# Nanobody design against an FHA domain-containing protein

The target is an FHA domain-containing protein from Geodermatophilaceae, possibly a single domain of it. Its binding site spans several loops and the neighbouring strands. All structures and binding outcomes here are computed predictions, not measurements.

Target sequence: MDQLTGVLVRGRRPPLGLVVLDTGSTFVLDDDYLLGRDPENDPEVREGRLRPLRLDDNSGTMSRAHLEIRLQGWDVAVVDRGSANGTYVAAPGQQGWSAVVPQQPFVLGAGTQVGIGRRTFTFESPHGRL

Starting binder, a 122-residue nanobody: QVQLVESGGGVVQAGGSLRLSCAASGSTGRILTMAWYRQAPGNVRRLVAAIQVAYDYPNYEDSVRGRFTISRDNAENTVSLQMNSLKPEDTAIYYCNVLLLLGSGPDLEDSWGQGTQVTVSS

Modelled complex:
């Protein structure tokens, strides 16, 4: 283990996993995020309660403020913000896709794929489903 | 494959109403979202309203909120758009769209109708 493990990361908690985008880019889940095509102007982002994660959307099917990713204890959950086209999920081994209930938390298991408009991401966790 | 047939377009005076309807048939997948888009001359196709089929959760573009109502019948393969208080800027070709989950995998696909013309005269 290296000497860097003692560095305090201000304003963040230990990561609970990664978001792996359909483009191959990755983001560490060390905070709560708001995903959408233009999330930066959302009041929760401006007040510092959610970190913005902007996704390009040339189809126009993703909402400006589409989906929250929330760290709830050791769980990772998503919350659809009442998006125009909804949010859908597929767990590993799941046959087909499920719509999430708008405005209600849905806890992600490791390897779950999430769709928002025509964009997708996969939640990856070093611990798997706990 | 899914076939979408729009109806209800036409010519109407400003302040009038129209009701668009779209019937989906031949589905080999699960419809997740049904929507209406529109395209005015010289512009890109833009979302007007959408309804999430699982929860009948509607959403509207701001310019139509309060004037348009999207709804789905209990058979869940027909979507309608009630358009009230129509304005000349609502003039466009209106397209029905569905978002489909194909097969058992994570394959997602749009299906589009042929379009129906709505013309609002002053």
């Amino acid at each position: 283990m290296d000497q860097l493990t003692g560095v305090l990361v201000r304003g963040r908690r230990p990561p609970l996993g990664l978001v792996v985008l359909d483009t191959g880019s990755t983001f560490v889940l060390d905070d709560d995020y708001l995903l959408g095509r233009d999330p930066e102007n959302d009041p929760e982002v401006r007040e510092g309660r959610l970190r913005p994660l902007r996704l390009d959307d040339n189809s126009g099917t993703m909402s400006r403020a589409h989906l929250e990713i929330r760290l709830q204890g050791w769980d990772v959950a998503v919350v659809d913000r009442g998006s125009a086209n909804g949010t859908y999920v597929a767990a590993p081994g799941q046959q087909g896709w499920s719509a999430v209930v708008p405005q209600q938390p849905f806890v992600l298991g490791a390897g779950t794929q999430v769709g928002i408009g025509r964009r997708t991401f996969t939640f990856e966790s070093p611990h798997g489903r706990l | 494959q899914v076939q979408l047939v729009e109806s209800g377009g036409g010519v109407v005076q400003a302040g009038g109403s129209l009701r668009l309807s779209c019937a989906a048939s031949g589905s080999t997948g699960r419809i997740l979202t049904m929507a209406w888009y529109r395209q005015a001359p010289g512009n890109v196709r833009r979302l007007v309203a959408a309804i999430q089929v699982a929860y009948d959760y509607p959403n509207y573009e701001d310019s139509v909120r309060g004037r348009f109502t999207i709804s789905r019948d209990n058979a869940e393969n027909t979507v309608s758009l009630q358009m009230n208080s129509l304005k000349p800027e609502d003039t466009a070709i209106y397209y029905c769209n569905v978002l489909l989950l194909l097969g058992s995998g994570p394959d997602l696909e749009d299906s589009w109708g042929q379009g129906t013309q709505v013309t609002v005269s002053s």

Numbering is sequential along each chain and follows no antibody scheme. At the start, the binder's CDR1 meets target Asn85, Tyr88 and Trp97. CDR2 covers target Gly82 to Gly86 and Ala99 to Gln103, while CDR3 reaches target Gln95 to Trp97 and Arg118. Each trial makes one replacement in the parent, the best design so far.

Trial 1. The replacement is Gly105 to Glu in CDR3, where the glycine backbone hydrogen-bonds to target Trp97. The variant is predicted to outperform the parent and takes its place. Glu105 only grazes Trp97, but binder Pro106 gains contact with target Tyr88, so the benefit may come from a shift in the loop.

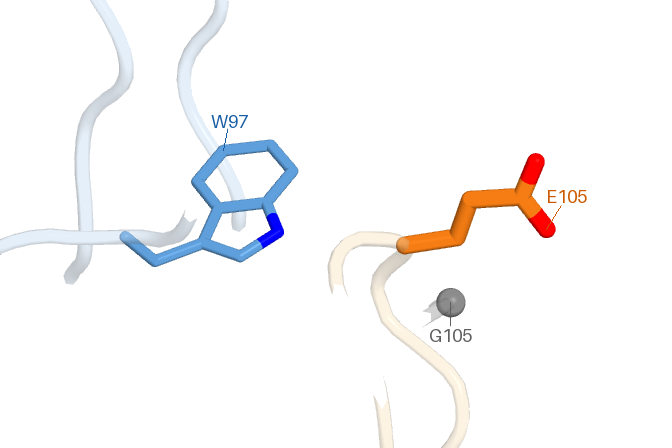
Gly105 to Glu near target Trp97, with the old binder laid onto the new pose, the old residue gray, the new one orange and the target blue. Dashes in these pictures mark polar contacts in a single prediction; the text follows the consensus of the predictions, so the two can differ.

Trial 2. Leu99 to Trp enlarges a CDR3 side chain that rests against target Thr61 and Asn85. The computed verdict is a large loss, and the parent stays. No reliable bound arrangement emerges, possibly because the indole is too big for the space leucine fills.

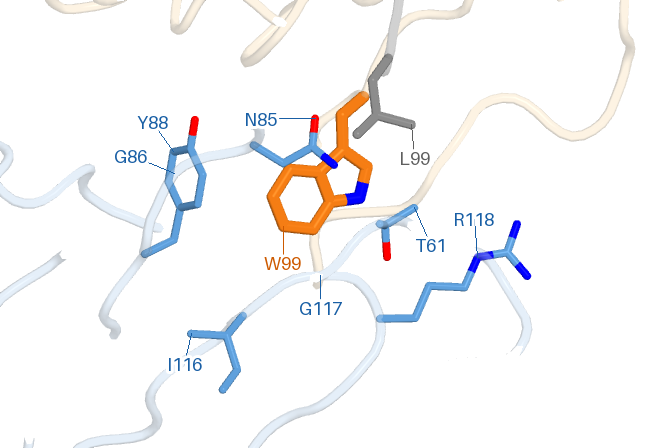
Leu99 to Trp, with target residues including Thr61, Asn85, Tyr88 and Arg118.

Trial 3. Thr33 to Val in CDR1 exchanges a hydroxyl for a methyl on a residue that hydrogen-bonds to target Asn85. This is predicted to hinder binding severely and is dropped. The complex cannot be modelled with confidence. Since the two side chains are nearly the same shape, the hydroxyl is probably what matters.

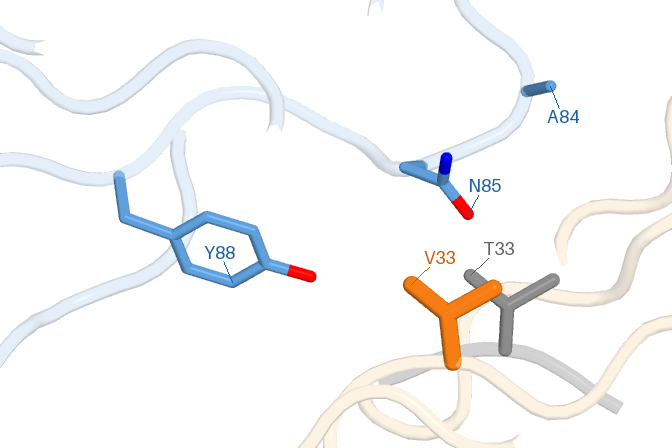
Thr33 to Val, with target Ala84, Asn85 and Tyr88.

Trial 4. Asp110 to Asn neutralizes a CDR3 residue that only brushes target Arg118 in the parent. With it, the nanobody is expected to become a much weaker binder, so Asp110 remains. The variant has no dependable pose. So light a contact hardly explains the loss, although the pair forms a salt bridge in the starting design, suggesting that charge attraction matters.

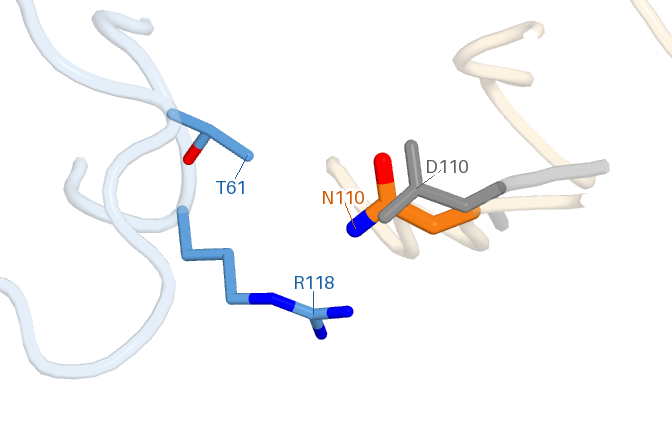
Asp110 to Asn, with target Thr61 and Arg118.

Trial 5. Gln52 to Asn shortens a CDR2 residue that hydrogen-bonds to the backbone of target Ser83 and lies against Asn85 and Gly86. It yields a far looser predicted binder and is set aside. Its placement on the target is uncertain. The amide may need glutamine's exact length to meet the target backbone.

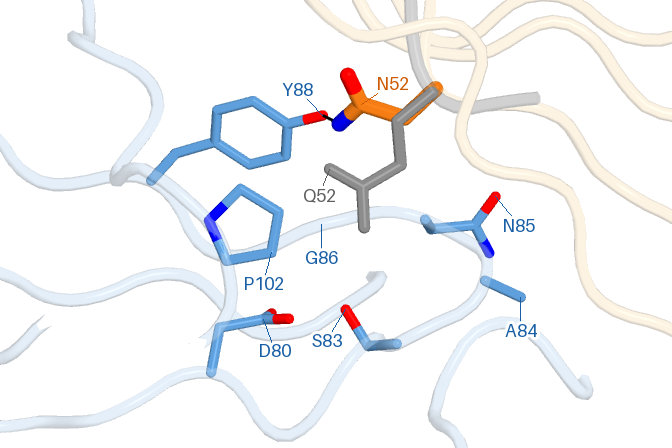
Gln52 to Asn, with target residues including Ser83, Asn85 and Gly86.

Trial 6. Asn59 to Tyr changes a CDR2 residue that hydrogen-bonds to the backbone of target Gly82. Next to the parent, this variant is predicted to bind better, and it is carried forward. Tyr59 gives up the hydrogen bond and lies against target Ser83 and Ala84. Covering these small loop residues with a broad ring is apparently worth more than the polar contact.

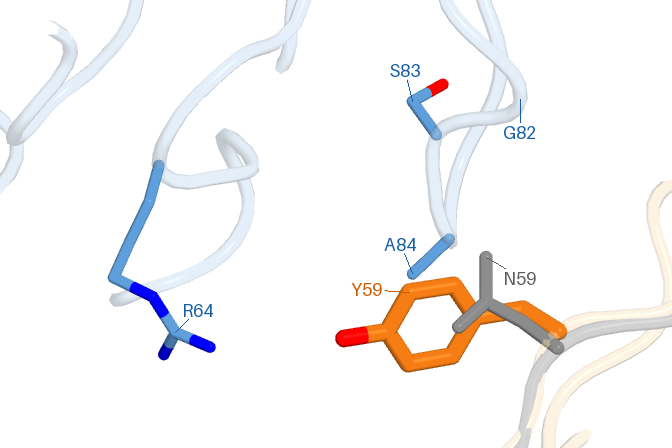
Asn59 to Tyr, with target Arg64, Gly82, Ser83 and Ala84.

Trial 7. Leu108 to Ile alters a CDR3 residue that contacts target Gly117 and Arg118 and hydrogen-bonds to the latter through its own backbone. In the prediction it underperforms the parent by a wide margin, so leucine stays. Ile108 keeps both interactions with Arg118 but loses Gly117. Branching closer to the backbone may fit this surface less well, though the contact change is small for such a loss.

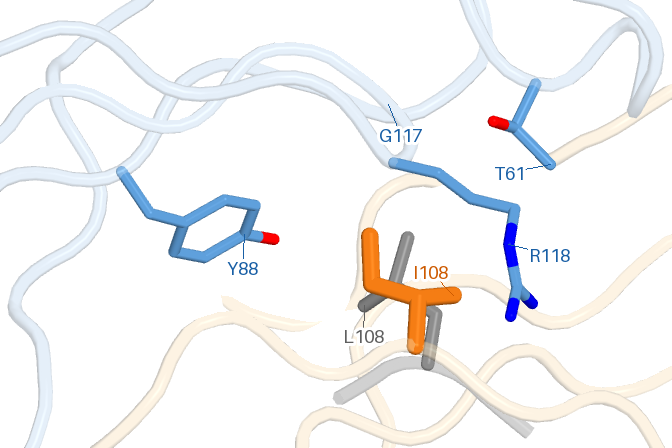
Leu108 to Ile, with target Thr61, Tyr88, Gly117 and Arg118.

Trial 8. Gln52 to Arg puts a longer, charged side chain where glutamine meets target Ser83, Asn85 and Gly86. The predicted result is a large loss, and Gln52 is retained. Arg52 preserves those contacts, reaches target Pro102 and forms a salt bridge with target Asp80, so the contacts do not explain the outcome. Fitting a bulky charged group into a space suited to glutamine may cost more than it returns.

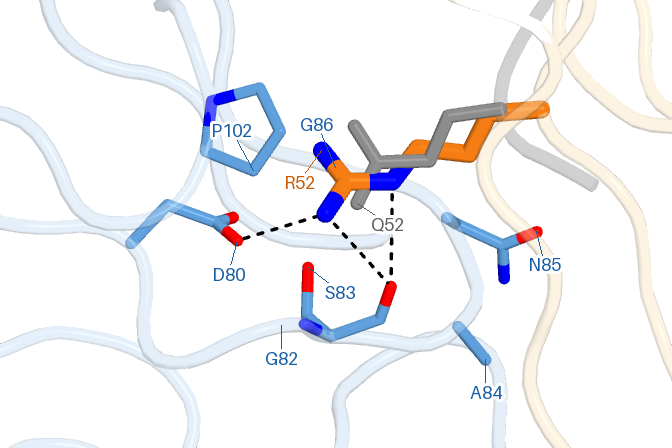
Gln52 to Arg, with target residues including Asp80, Ser83, Asn85 and Pro102.

Trial 9. Tyr55 to Arg replaces a CDR2 residue that lies along target Ala99, Val100, Val101 and Pro102 and hydrogen-bonds to the Ala99 backbone. It greatly hinders modelled binding and is not kept. No convincing complex is found. This nonpolar stretch probably suits an aromatic ring better than a flexible, charged chain.

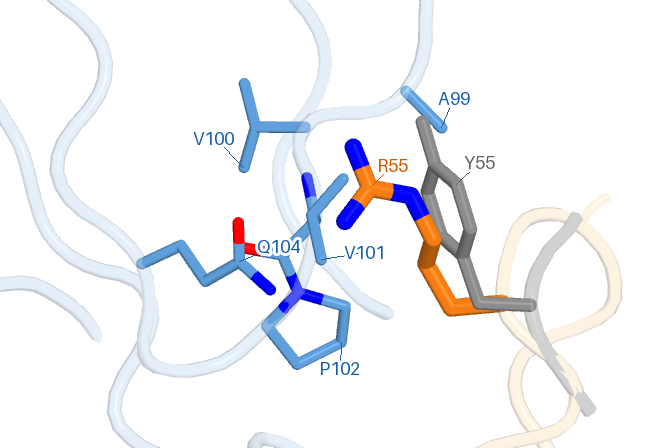
Tyr55 to Arg, laid onto the earlier design's pose, with target Ala99 to Pro102 and Gln104.

Trial 10. Leu32 to Phe introduces a ring where CDR1 leans on target Tyr88. Once it is in place, predicted binding becomes far weaker, and the parent stands. The variant cannot be placed reliably, perhaps because the space beside Tyr88 is too tight for a larger, rigid side chain.

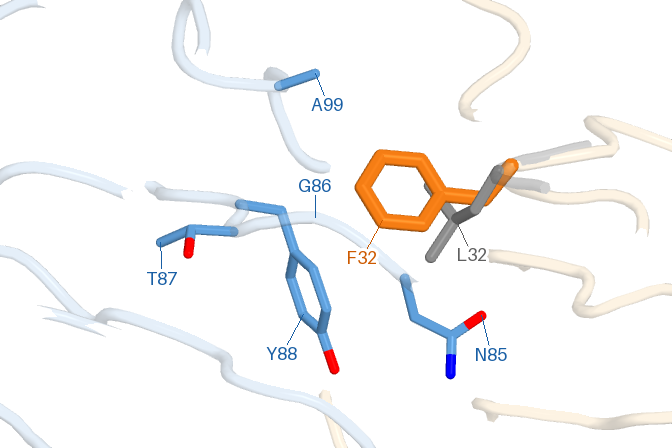
Leu32 to Phe, with target Asn85 to Tyr88 and Ala99.

Trial 11. Ala50 to Met lengthens a CDR2 side chain that sits against target Ala84. The replacement yields a much looser binder in the computation and is discarded. The bound pose is unresolved. A contact between two alanines implies a close approach, which likely leaves no room for methionine.

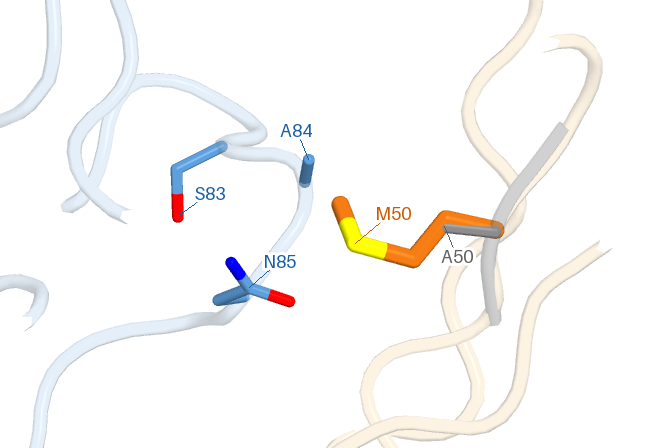
Ala50 to Met, laid onto the earlier design's pose, with target Ser83, Ala84 and Asn85.

Trial 12. Pro106 to Phe changes a CDR3 residue that touches target Trp97 and Thr120 in the parent. The variant is predicted to bind far better and becomes the new parent. Phe106 keeps both contacts and adds target Tyr88 and Gly115, while binder Leu108 loses touch with target Gly117. The larger ring probably fills this partly aromatic patch more completely than proline does.

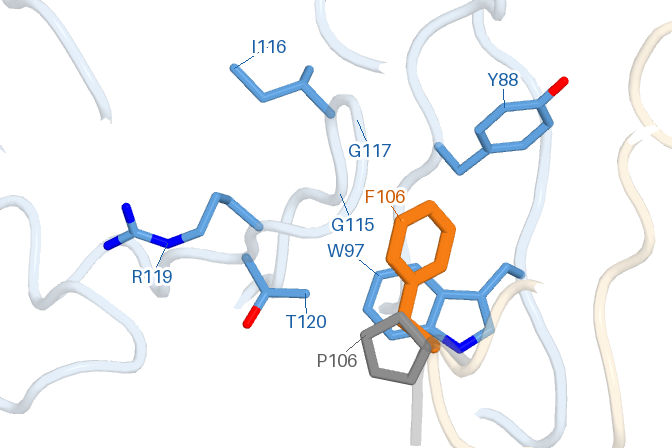
Pro106 to Phe, with target residues including Tyr88, Trp97, Gly115 and Thr120.

Trial 13. Leu32 to Ile moves the branch point of the CDR1 side chain beside target Tyr88. The variant roughly matches the parent in predicted binding, and leucine stays. Ile32 still meets Tyr88, and binder Leu99 loses its contact with target Thr61 at no evident cost. Together with trial 10, this suggests that position 32 suits an aliphatic residue of about leucine's size.

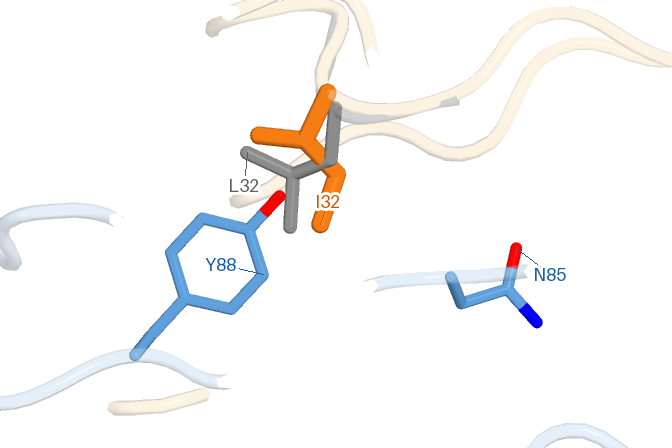
Leu32 to Ile, with target Asn85 and Tyr88.

Trial 14. Ser104 to Thr adds a methyl to a CDR3 residue whose backbone hydrogen-bonds to target Trp97. The computed verdict is about neutral, leaving the parent unchanged. Thr104 makes the same bond, and its methyl appears to add nothing.

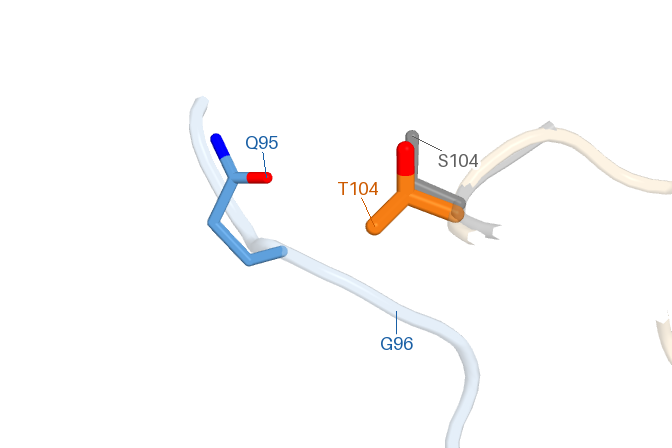
Ser104 to Thr, with target Gln95 and Gly96.

Trial 15. Ser104 to Gly removes the side chain from that same backbone partner of target Trp97. The replacement is predicted to leave binding much as it is, and serine remains. Gly104 also keeps the hydrogen bond, so this position seems to contribute mainly through its backbone.

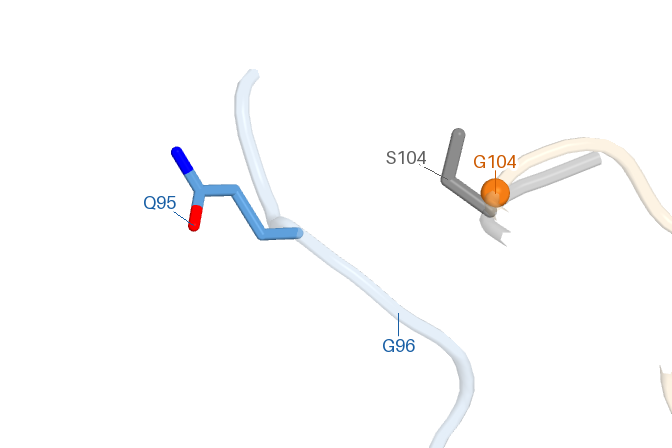
Ser104 to Gly, with target Gln95 and Gly96.

The best design overall comes from trial 12 and carries Asn59 to Tyr, Gly105 to Glu and Pro106 to Phe. It is predicted to bind far better than the start, with a confidently modelled interface.

Final sequence: QVQLVESGGGVVQAGGSLRLSCAASGSTGRILTMAWYRQAPGNVRRLVAAIQVAYDYPYYEDSVRGRFTISRDNAENTVSLQMNSLKPEDTAIYYCNVLLLLGSEFDLEDSWGQGTQVTVSS

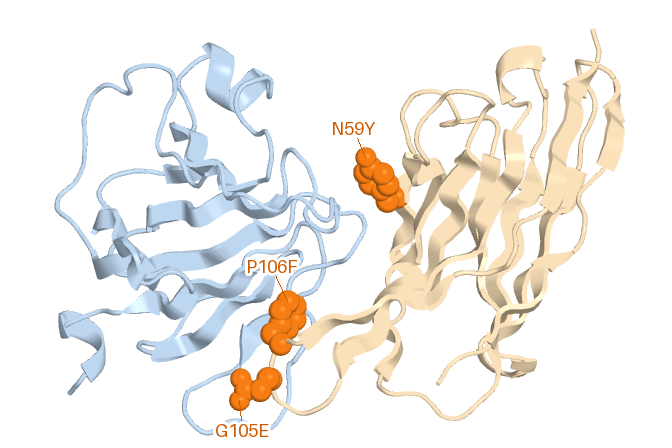
The final complex, with the target pale blue, the binder pale orange and the side chains of binder Tyr59, Glu105 and Phe106 as orange spheres.

Against this target, the predictions favor aromatic binder residues on three surfaces: Phe106 on the patch around target Tyr88 and Trp97, Tyr55 along target Ala99 to Pro102, and Tyr59 over target Ala84. They also favor precisely placed polar groups, with binder Thr33 bonding to target Asn85, binder Gln52 to the target Ser83 backbone, and binder Asp110 to target Arg118. Elsewhere in the binder, they prefer a small residue at 50, leucine at 99 and 108, leucine or isoleucine at 32, and glutamate over glycine at 105, while 104 accepts serine, threonine or glycine. They argue against extra bulk at 32, 50 and 99, arginine at 52 or 55, a shorter amide at 52, isoleucine at 108, and losing the hydroxyl at 33 or the charge at 110.